# A nanobody against a four helix bundle protein from a Bacteroidota bacterium

Target sequence: MASIRNFKKEVNQLTNEVISDCFIYLDLHPGENRNEVGKIISDTVKIRNEIIEKLNHPKDKENSKLLKKHYKKLAEKLYKEVHLSFERLSEISGRKK

Starting nanobody, numbered sequentially along the chain: QVQLQESGGGLVQAGGSLRLSCAVSGSYFMIILIGWYRQAPGKQREFVASIMMPGRTNYRDSVKGRFTISRDNAKNTVYLQMNSLKPEDTAVYYCNALDIDGNSGGDATDYWGQGTQVTVSS

Modelled complex:
Amino acid sequence: MASIRNFKKEVNQLTNEVISDCFIYLDLHPGENRNEVGKIISDTVKIRNEIIEKLNHPKDKENSKLLKKHYKKLAEKLYKEVHLSFERLSEISGRKK
Amino acid sequence: QVQLQESGGGLVQAGGSLRLSCAVSGSYFMIILIGWYRQAPGKQREFVASIMMPGRTNYRDSVKGRFTISRDNAKNTVYLQMNSLKPEDTAVYYCNALDIDGNSGGDATDYWGQGTQVTVSS
Repeated sequence: MASIRNFKKEVNQLTNEVISDCFIYLDLHPGENRNEVGKIISDTVKIRNEIIEKLNHPKDKENSKLLKKHYKKLAEKLYKEVHLSFERLSEISGRKK
Repeated sequence: QVQLQESGGGLVQAGGSLRLSCAVSGSYFMIILIGWYRQAPGKQREFVASIMMPGRTNYRDSVKGRFTISRDNAKNTVYLQMNSLKPEDTAVYYCNALDIDGNSGGDATDYWGQGTQVTVSS
């Protein structure tokens, strides 16, 4: 089981990969789909901040079973949202305007 | 709200130069992309140049090598240096900024200036 510090590092790494790919798209396709790709960036920053906040301020910190369940739920949310963000960007990249 | 004010347009002979300025003011969260578009009479607005948050620039193919976009963060201003101007560059030039709110998430917001006329005579 990874430490909280290692999980925070993973949150930042995965969300930064999404954001980096979004900027690469904007660079390669100037003027195209700017609002939609901007929305992915905005949503990804929000998700990162929400997960980090919940990692910094756990509600059930004195109950180790609930705390483990809470961290597992946050990890599942991270992976799901990052996957969906890449799928959104891939869909945008594969269409014609 | 973001306000974009263009300046520097005018009449110039082919082969000449102009420098457009876009002053950015107001309140915003994070402008990730700022750039220039142009629209000639009877045509659709088209991309000209952009500069994005890490400082990377992009250009429409027909202006590469002739136009340069740059920014002065101290003045909160973006410039378009236009050299070797051609009659086909004649258009109203619009500044555009894309702002995102990473706290709330959701839609990015496009802001547009009112435009500045560039006329290139032959």

All structures and outcomes here came from a prediction model rather than from experiment, and real binding may differ.

## Step 1: L33E/L98W

In the starting design, the first template, Leu33 in CDR1 and Leu98 in CDR3 both rested against the target's Arg34. The double mutant was a far poorer predicted binder, with no reliable pose. A buried charge or an oversized indole could have disturbed the packing around the arginine.

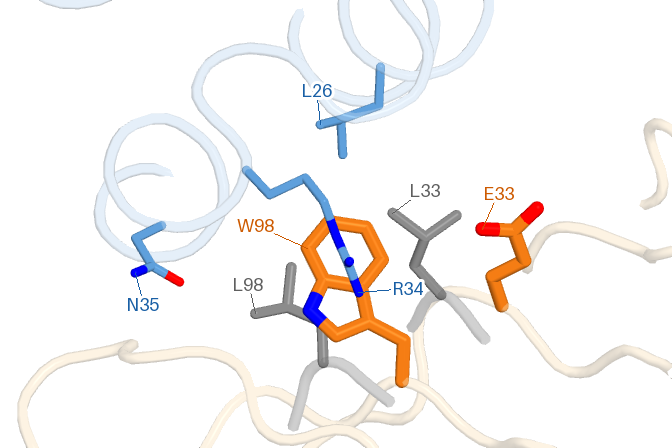
L33E/L98W near the target's Leu26, Arg34 and Asn35, with old side chains in gray, new ones in orange and target residues in blue. The close-ups each come from a single predicted structure, whose polar contacts are dashed; the text counts only contacts that most of the models share.

## Step 2: G106I

The backbone of Gly106 in CDR3 hydrogen-bonded to the target's Ser42 and Asp43. The calculation strongly disfavored isoleucine here and could not place the nanobody with confidence. A branched side chain probably kept the loop from lying so close to the helix.

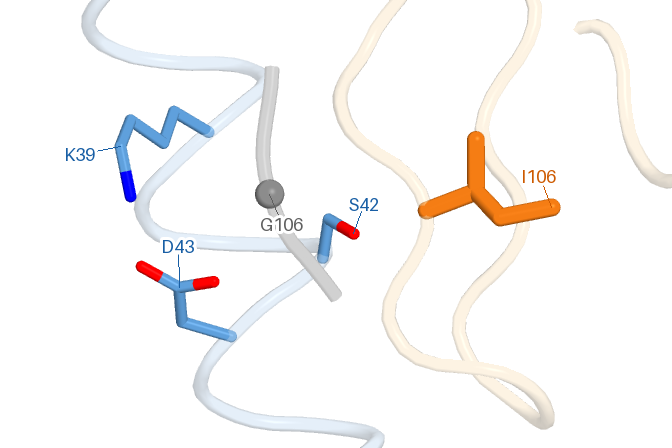
G106I, overlaid on the earlier design's pose, near the target's Lys39, Ser42 and Asp43.

## Step 3: I100L

Ile100 in CDR3 sat on the target's Gly38, Ile41 and Ser42. With leucine, the nanobody was predicted to bind much more weakly, and its position became uncertain. The two residues are isomers, so the shallow patch at Gly38 seemed to select for shape as well as hydrophobicity.

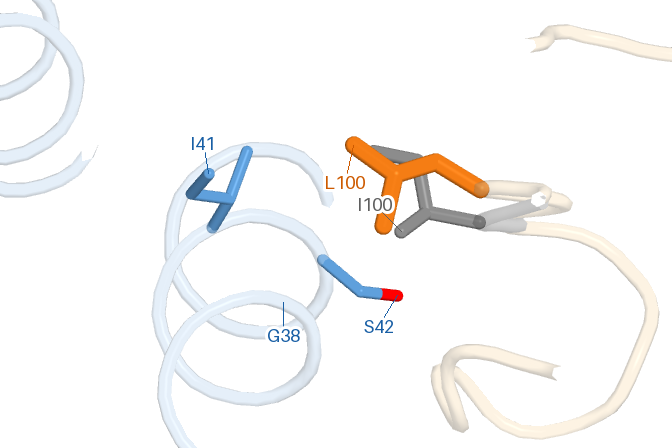
I100L beside the target's Gly38, Ile41 and Ser42.

## Step 4: L33F/D110E

The binder's Leu33 leaned on the target's Arg34, while Asp110 in CDR3 formed a salt bridge with that arginine and a hydrogen bond with Asn35. Together the mutations were predicted to destabilize the complex severely. No dependable pose emerged to show whether the ring or the longer acid was responsible.

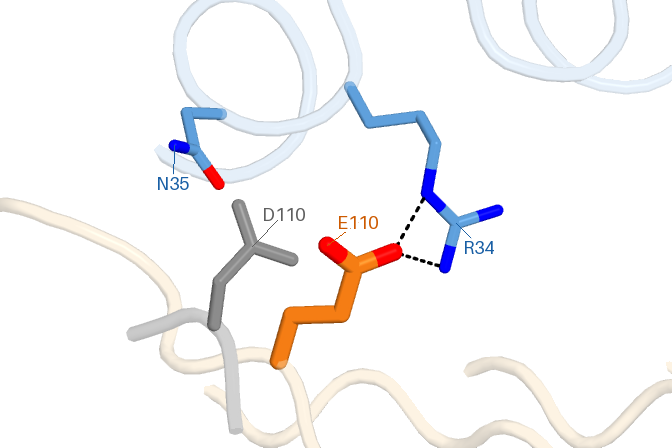
D110E near the target's Arg34 and Asn35.

## Step 5: D101N/D110E

Asp110, the partner of the target's Arg34 and Asn35, was again lengthened, this time alongside a mutation of Asp101 in CDR3, whose backbone bonded to the target's Ser42. Predicted binding was essentially unchanged, and the template stayed.

Asn101 preserved the backbone bond. Glu110 kept the salt bridge and packed against Arg34 but let go of Asn35, while the binder's Asp107 and Ala108 picked up contacts with the target's Ser42 and Lys39, respectively. This tolerance of glutamate cast suspicion on L33F in step 4.

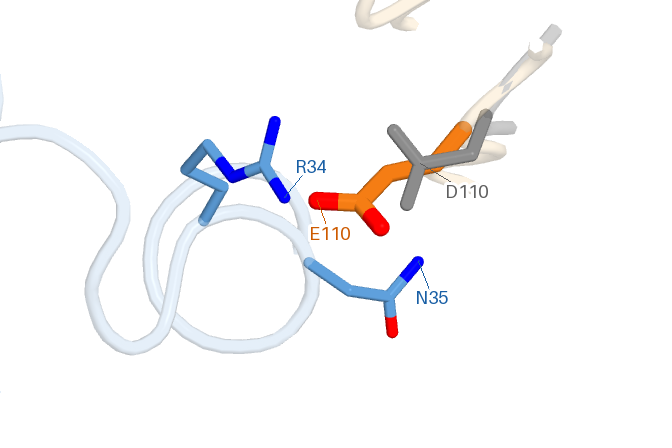
D110E with the target's Arg34 and Asn35.

## Step 6: L33F/L98M

Both binder leucines touching the target's Arg34 were exchanged for other hydrophobic residues. The pair was heavily disfavored by the calculation, which found no convincing arrangement of the chains. Hydrophobicity alone was apparently insufficient around this arginine.

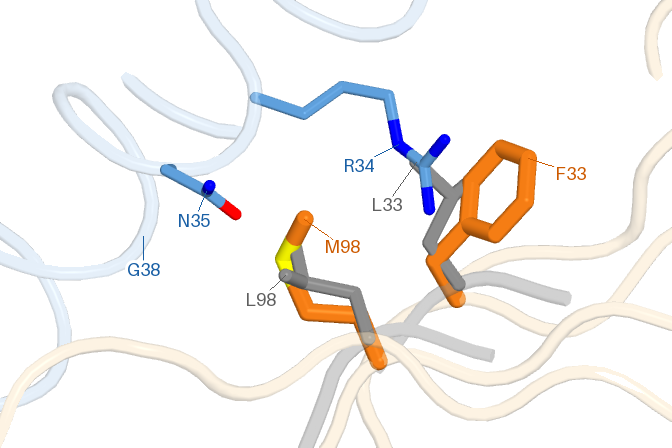
L33F/L98M near the target's Arg34, Asn35 and Gly38.

## Step 7: L33W/S104E

The binder's Leu33 contacted the target's Arg34, and the backbone of Ser104 in CDR3 bonded to the target's Lys46. This variant was a poorer predicted binder than the template.

Trp33 reached Leu26 as well as Arg34, and Glu104 retained the backbone bond without forming a salt bridge. Elsewhere, the binder's Asn58 lost a hydrogen bond to the target's Asp27, perhaps through a small shift in docking. Since tryptophan could be accommodated, size alone did not explain the phenylalanine results.

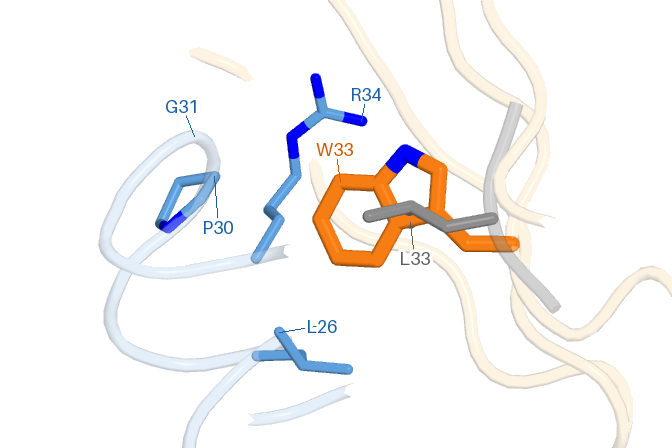
L33W among the target's Leu26, Pro30, Gly31 and Arg34.

## Step 8: I32Y/L98E

Ile32 in CDR1 lay against the target's Phe23, and the binder's Leu98 against the target's Arg34. Far weaker binding was predicted for the mutant, whose pose was unreliable. Glutamate might seem a natural partner for arginine, but it removed a nonpolar surface, and tyrosine may have crowded Phe23.

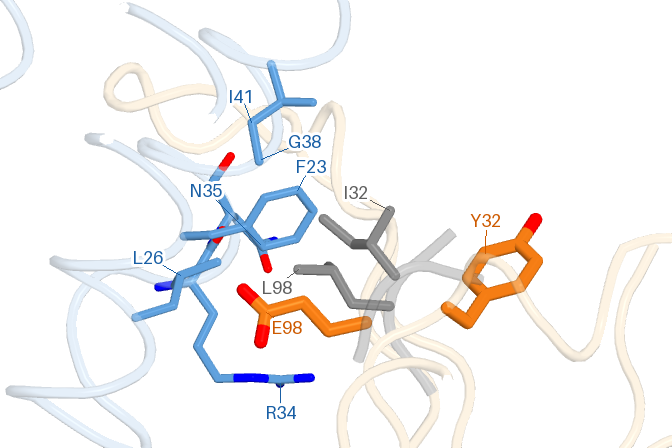
I32Y/L98E, overlaid on the earlier design's pose, near the target's Phe23, Arg34 and Ile41.

## Step 9: I100T/G105R

In CDR3, Ile100 covered the target's Gly38, Ile41 and Ser42, whereas Gly105 only brushed Ser42, Asp43 and Lys46. The calculation disfavored this combination by a wide margin and settled on no trustworthy pose. Threonine offered less nonpolar surface, and arginine brought bulk and positive charge near Lys46; either could have hurt.

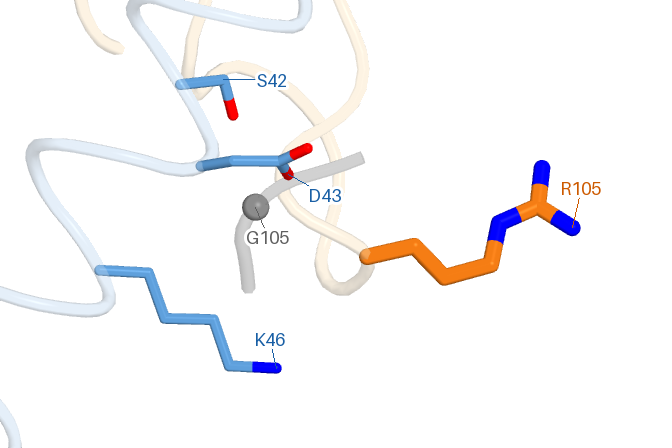
G105R, overlaid on the earlier design's pose, near the target's Ser42, Asp43 and Lys46.

## Step 10: L98N

The binder's Leu98, which packed against the target's Arg34, was mutated alone. Asparagine was predicted to destabilize the complex greatly, leaving the docking uncertain. As it is similar in size but polar, leucine's hydrophobic contact was probably what mattered.

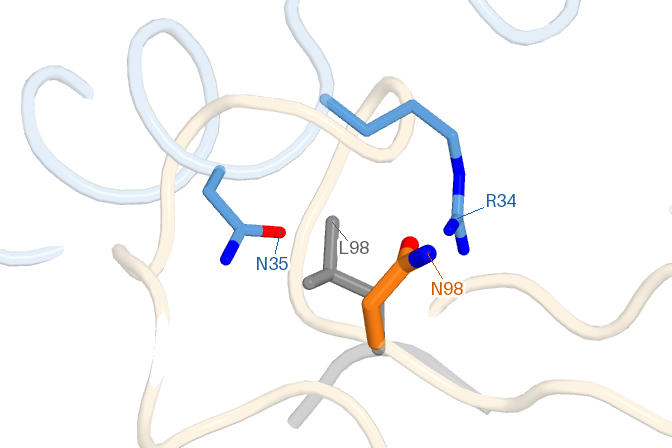
L98N, overlaid on the earlier design's pose, near the target's Arg34 and Asn35.

## Step 11: N96G/D107T

Asn96, at the base of CDR3, hydrogen-bonded to the target's Arg34, and the binder's Asp107 grazed the target's Lys39. The result was a much poorer predicted binder that could not be placed reliably. Removing a partner of Arg34 was a plausible cause, though neither mutation was tested alone.

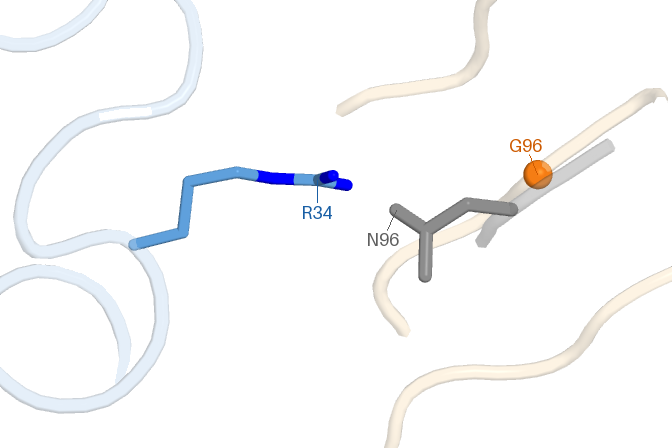
N96G beside the target's Arg34.

## Step 12: M52T/D107T

Met52 in CDR2 rested on the target's Leu26 and Asp27, and the binder's Asp107 made only a glancing contact with the target's Lys39. This variant was predicted to bind more tightly and became the template.

Thr52 packed against the target's Phe23, as did the nearby Pro54 of the binder, suggesting that the shorter side chain let CDR2 settle toward the ring. In CDR3, Thr107 bonded to the target's Ser42 through its backbone, and Ala108 reached Lys39. The gain could not be divided between the mutations, but it made N96G the likelier problem in step 11.

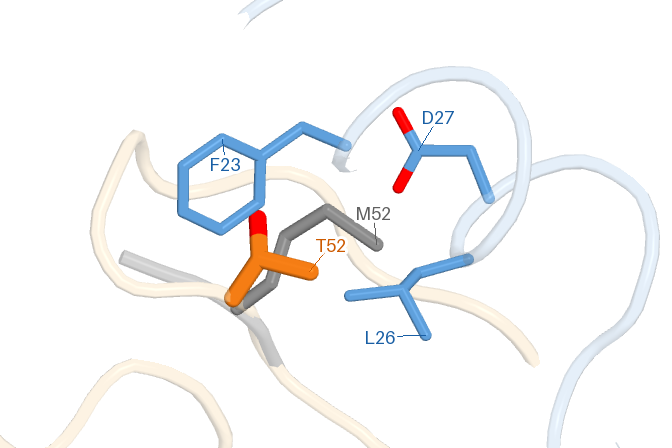
M52T near the target's Phe23, Leu26 and Asp27.

## Step 13: R56G/A108S

Arg56 in CDR2 packed against the target's Asp27 and formed a salt bridge with it. Ala108 in CDR3 touched the target's Asn35, Gly38 and Lys39, with a backbone bond to Asn35. The calculation favored the double mutant, and both mutations were carried forward.

Ser108 hydrogen-bonded to the backbone and side chain of Asn35, and the binder's Asp110 regained its bond to that residue. Gly56 hardly reached Asp27, and the binder's Asn58 lost a bond there too. The added bonding at Asn35 may have outweighed these losses, since an exposed salt bridge often contributes little.

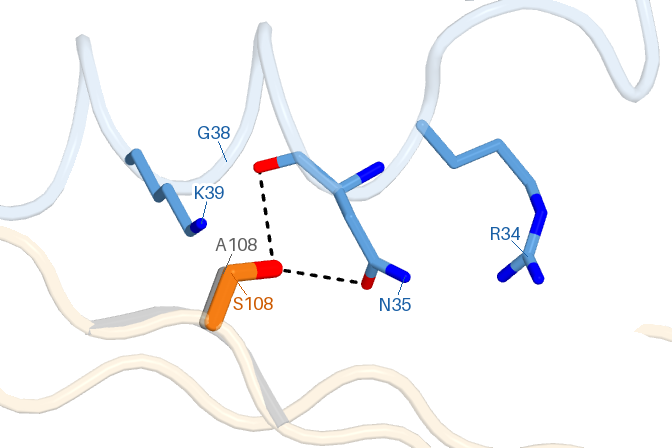
A108S near the target's Arg34, Asn35, Gly38 and Lys39.

## Step 14: L33E

The binder's Leu33, still against the target's Arg34, was now changed to glutamate on its own. Binding was predicted to be weaker, and leucine was kept.

Glu33 did form a salt bridge with Arg34, and the binder's Asn58 recovered its bond to the target's Asp27. With Asp110 already pairing with the arginine, a second acid probably could not repay the cost of shedding water and losing leucine's packing.

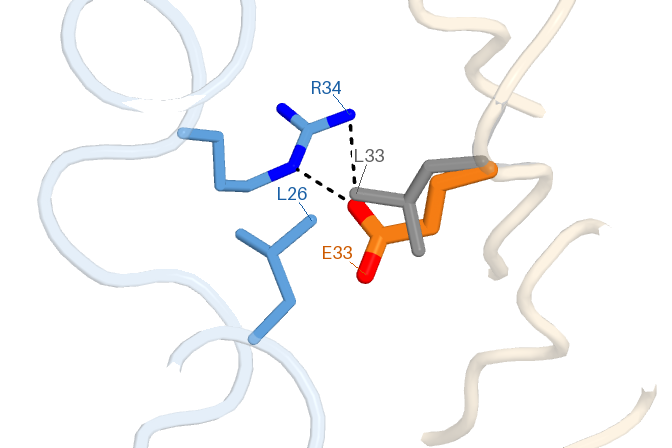
L33E beside the target's Leu26 and Arg34.

## Step 15: G105S/T107K

In CDR3, Gly105 skimmed the target's Ser42, Asp43 and Lys46, while Thr107 now held Ser42 through both backbone and side chain. These mutations produced a far poorer predicted binder.

Ser105 made only faint contacts, and Lys107 lost both bonds to Ser42. The binder's Gly106 also released Ser42 and Asp43, and Ser108 lost a bond to Asn35, as though this stretch of loop had peeled away from the helix.

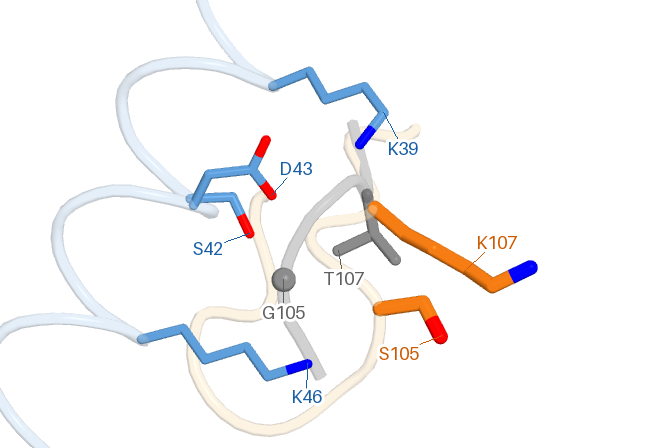
G105S/T107K near the target's Lys39, Ser42, Asp43 and Lys46.

## Step 16: N103G/T107R

Asn103 in CDR3 lightly touched the target's Lys46 and Asn49, and the binder's Thr107 was doubly bonded to the target's Ser42. Here the complex was predicted to be much less stable.

Gly103 barely met Lys46, and Arg107 kept only the backbone bond to Ser42. The binder's Gly106 and Ser108 lost bonds to Asp43 and Asn35, respectively. The resemblance to step 15 suggested that a long cation at position 107 fitted badly near the target's Lys39, although both steps included a second mutation.

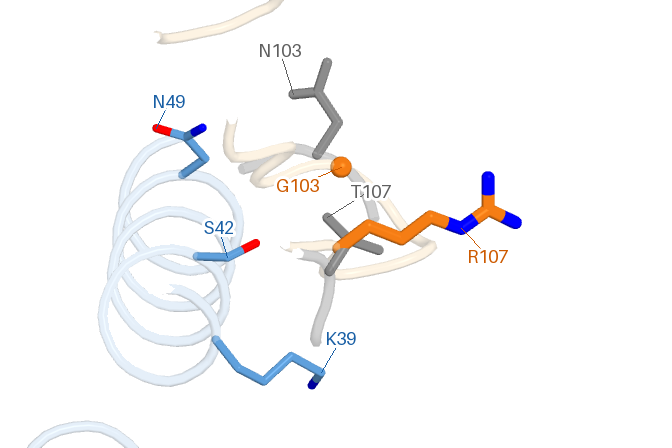
N103G/T107R near the target's Lys39, Ser42 and Asn49.

## Step 17: N58S

Asn58 in CDR2 hydrogen-bonded to the backbone of the target's Asp27 and packed against Asp27 and Pro30. Serine gave a better predicted binder, which became the template.

Ser58 kept the hydrogen bond and the Pro30 contact but no longer pressed on Asp27. No new contact explained the gain; the smaller residue may simply have made the same bond with less crowding.

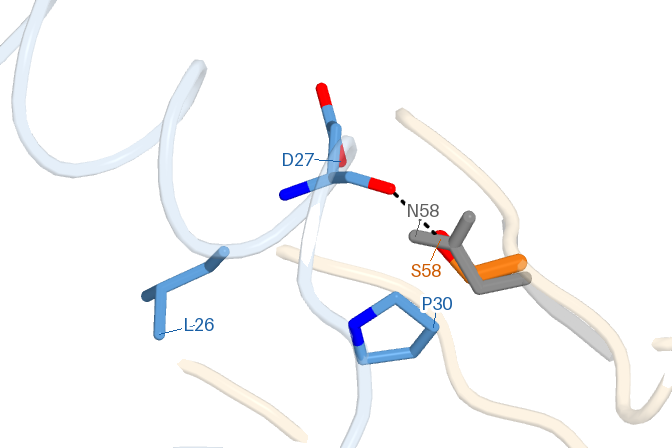
N58S beside the target's Leu26, Asp27 and Pro30.

## Step 18: I32L/G106S

The binder's Ile32 lay on the target's Phe23, and the backbone of Gly106 bonded to the target's Ser42 and Asp43. The calculation disfavored this pair, so neither mutation was retained.

Leu32 touched Ile41 as well as Phe23. Ser106 bonded to Asp43 but gave up both backbone bonds, and the binder's Thr107 and Ser108 lost bonds to Ser42 and Asn35, respectively. Together with step 2, this suggested that even a small side chain at position 106 disturbed the loop.

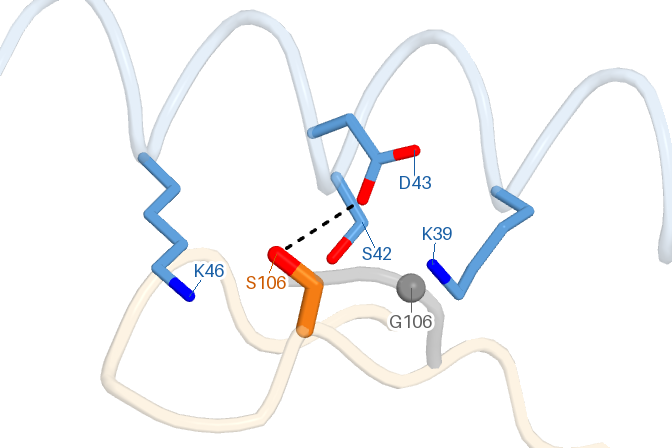
G106S near the target's Lys39, Ser42, Asp43 and Lys46.

## The resulting design

The best design was the template from step 17, carrying M52T/R56G/N58S/D107T/A108S. It was predicted to bind far more tightly than the starting nanobody, with a confidently modelled interface.

Its sequence: QVQLQESGGGLVQAGGSLRLSCAVSGSYFMIILIGWYRQAPGKQREFVASITMPGGTSYRDSVKGRFTISRDNAKNTVYLQMNSLKPEDTAVYYCNALDIDGNSGGTSTDYWGQGTQVTVSS

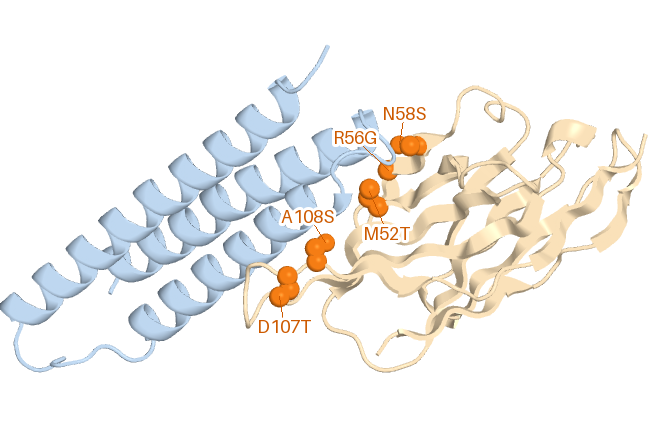
The whole final complex, with the target in pale blue, the binder in pale orange and side chains that differ from the start as orange spheres.

## What this target wants from a binder

Around the target's Arg34, the predictions favored nonpolar packing from the binder's Leu33 and Leu98, hydrogen bonds from Asn96 and the framework's Tyr37, and one acid at position 110. They disfavored an extra acid at 33 and a polar residue at 98.

Along the target's helix from Asn35 to Lys46, they favored a close-lying CDR3. Ile100 fitted over Gly38, the backbones of residues 101, 102, 104 and 106 bonded to the helix, and the small hydroxyl residues Thr107 and Ser108 engaged Ser42 and Asn35. Variants with leucine at 100, a side chain at 106 or a long cation at 107 all had weaker predicted binding.

The target's Phe23 was covered by the binder's Ile32, Thr52, Met53 and Pro54, and its Pro30 by the framework's Phe47 and by Ser58, which also bonded to the backbone of Asp27. Here the predictions favored compact residues at 52 and 58, and did not require a salt bridge from position 56.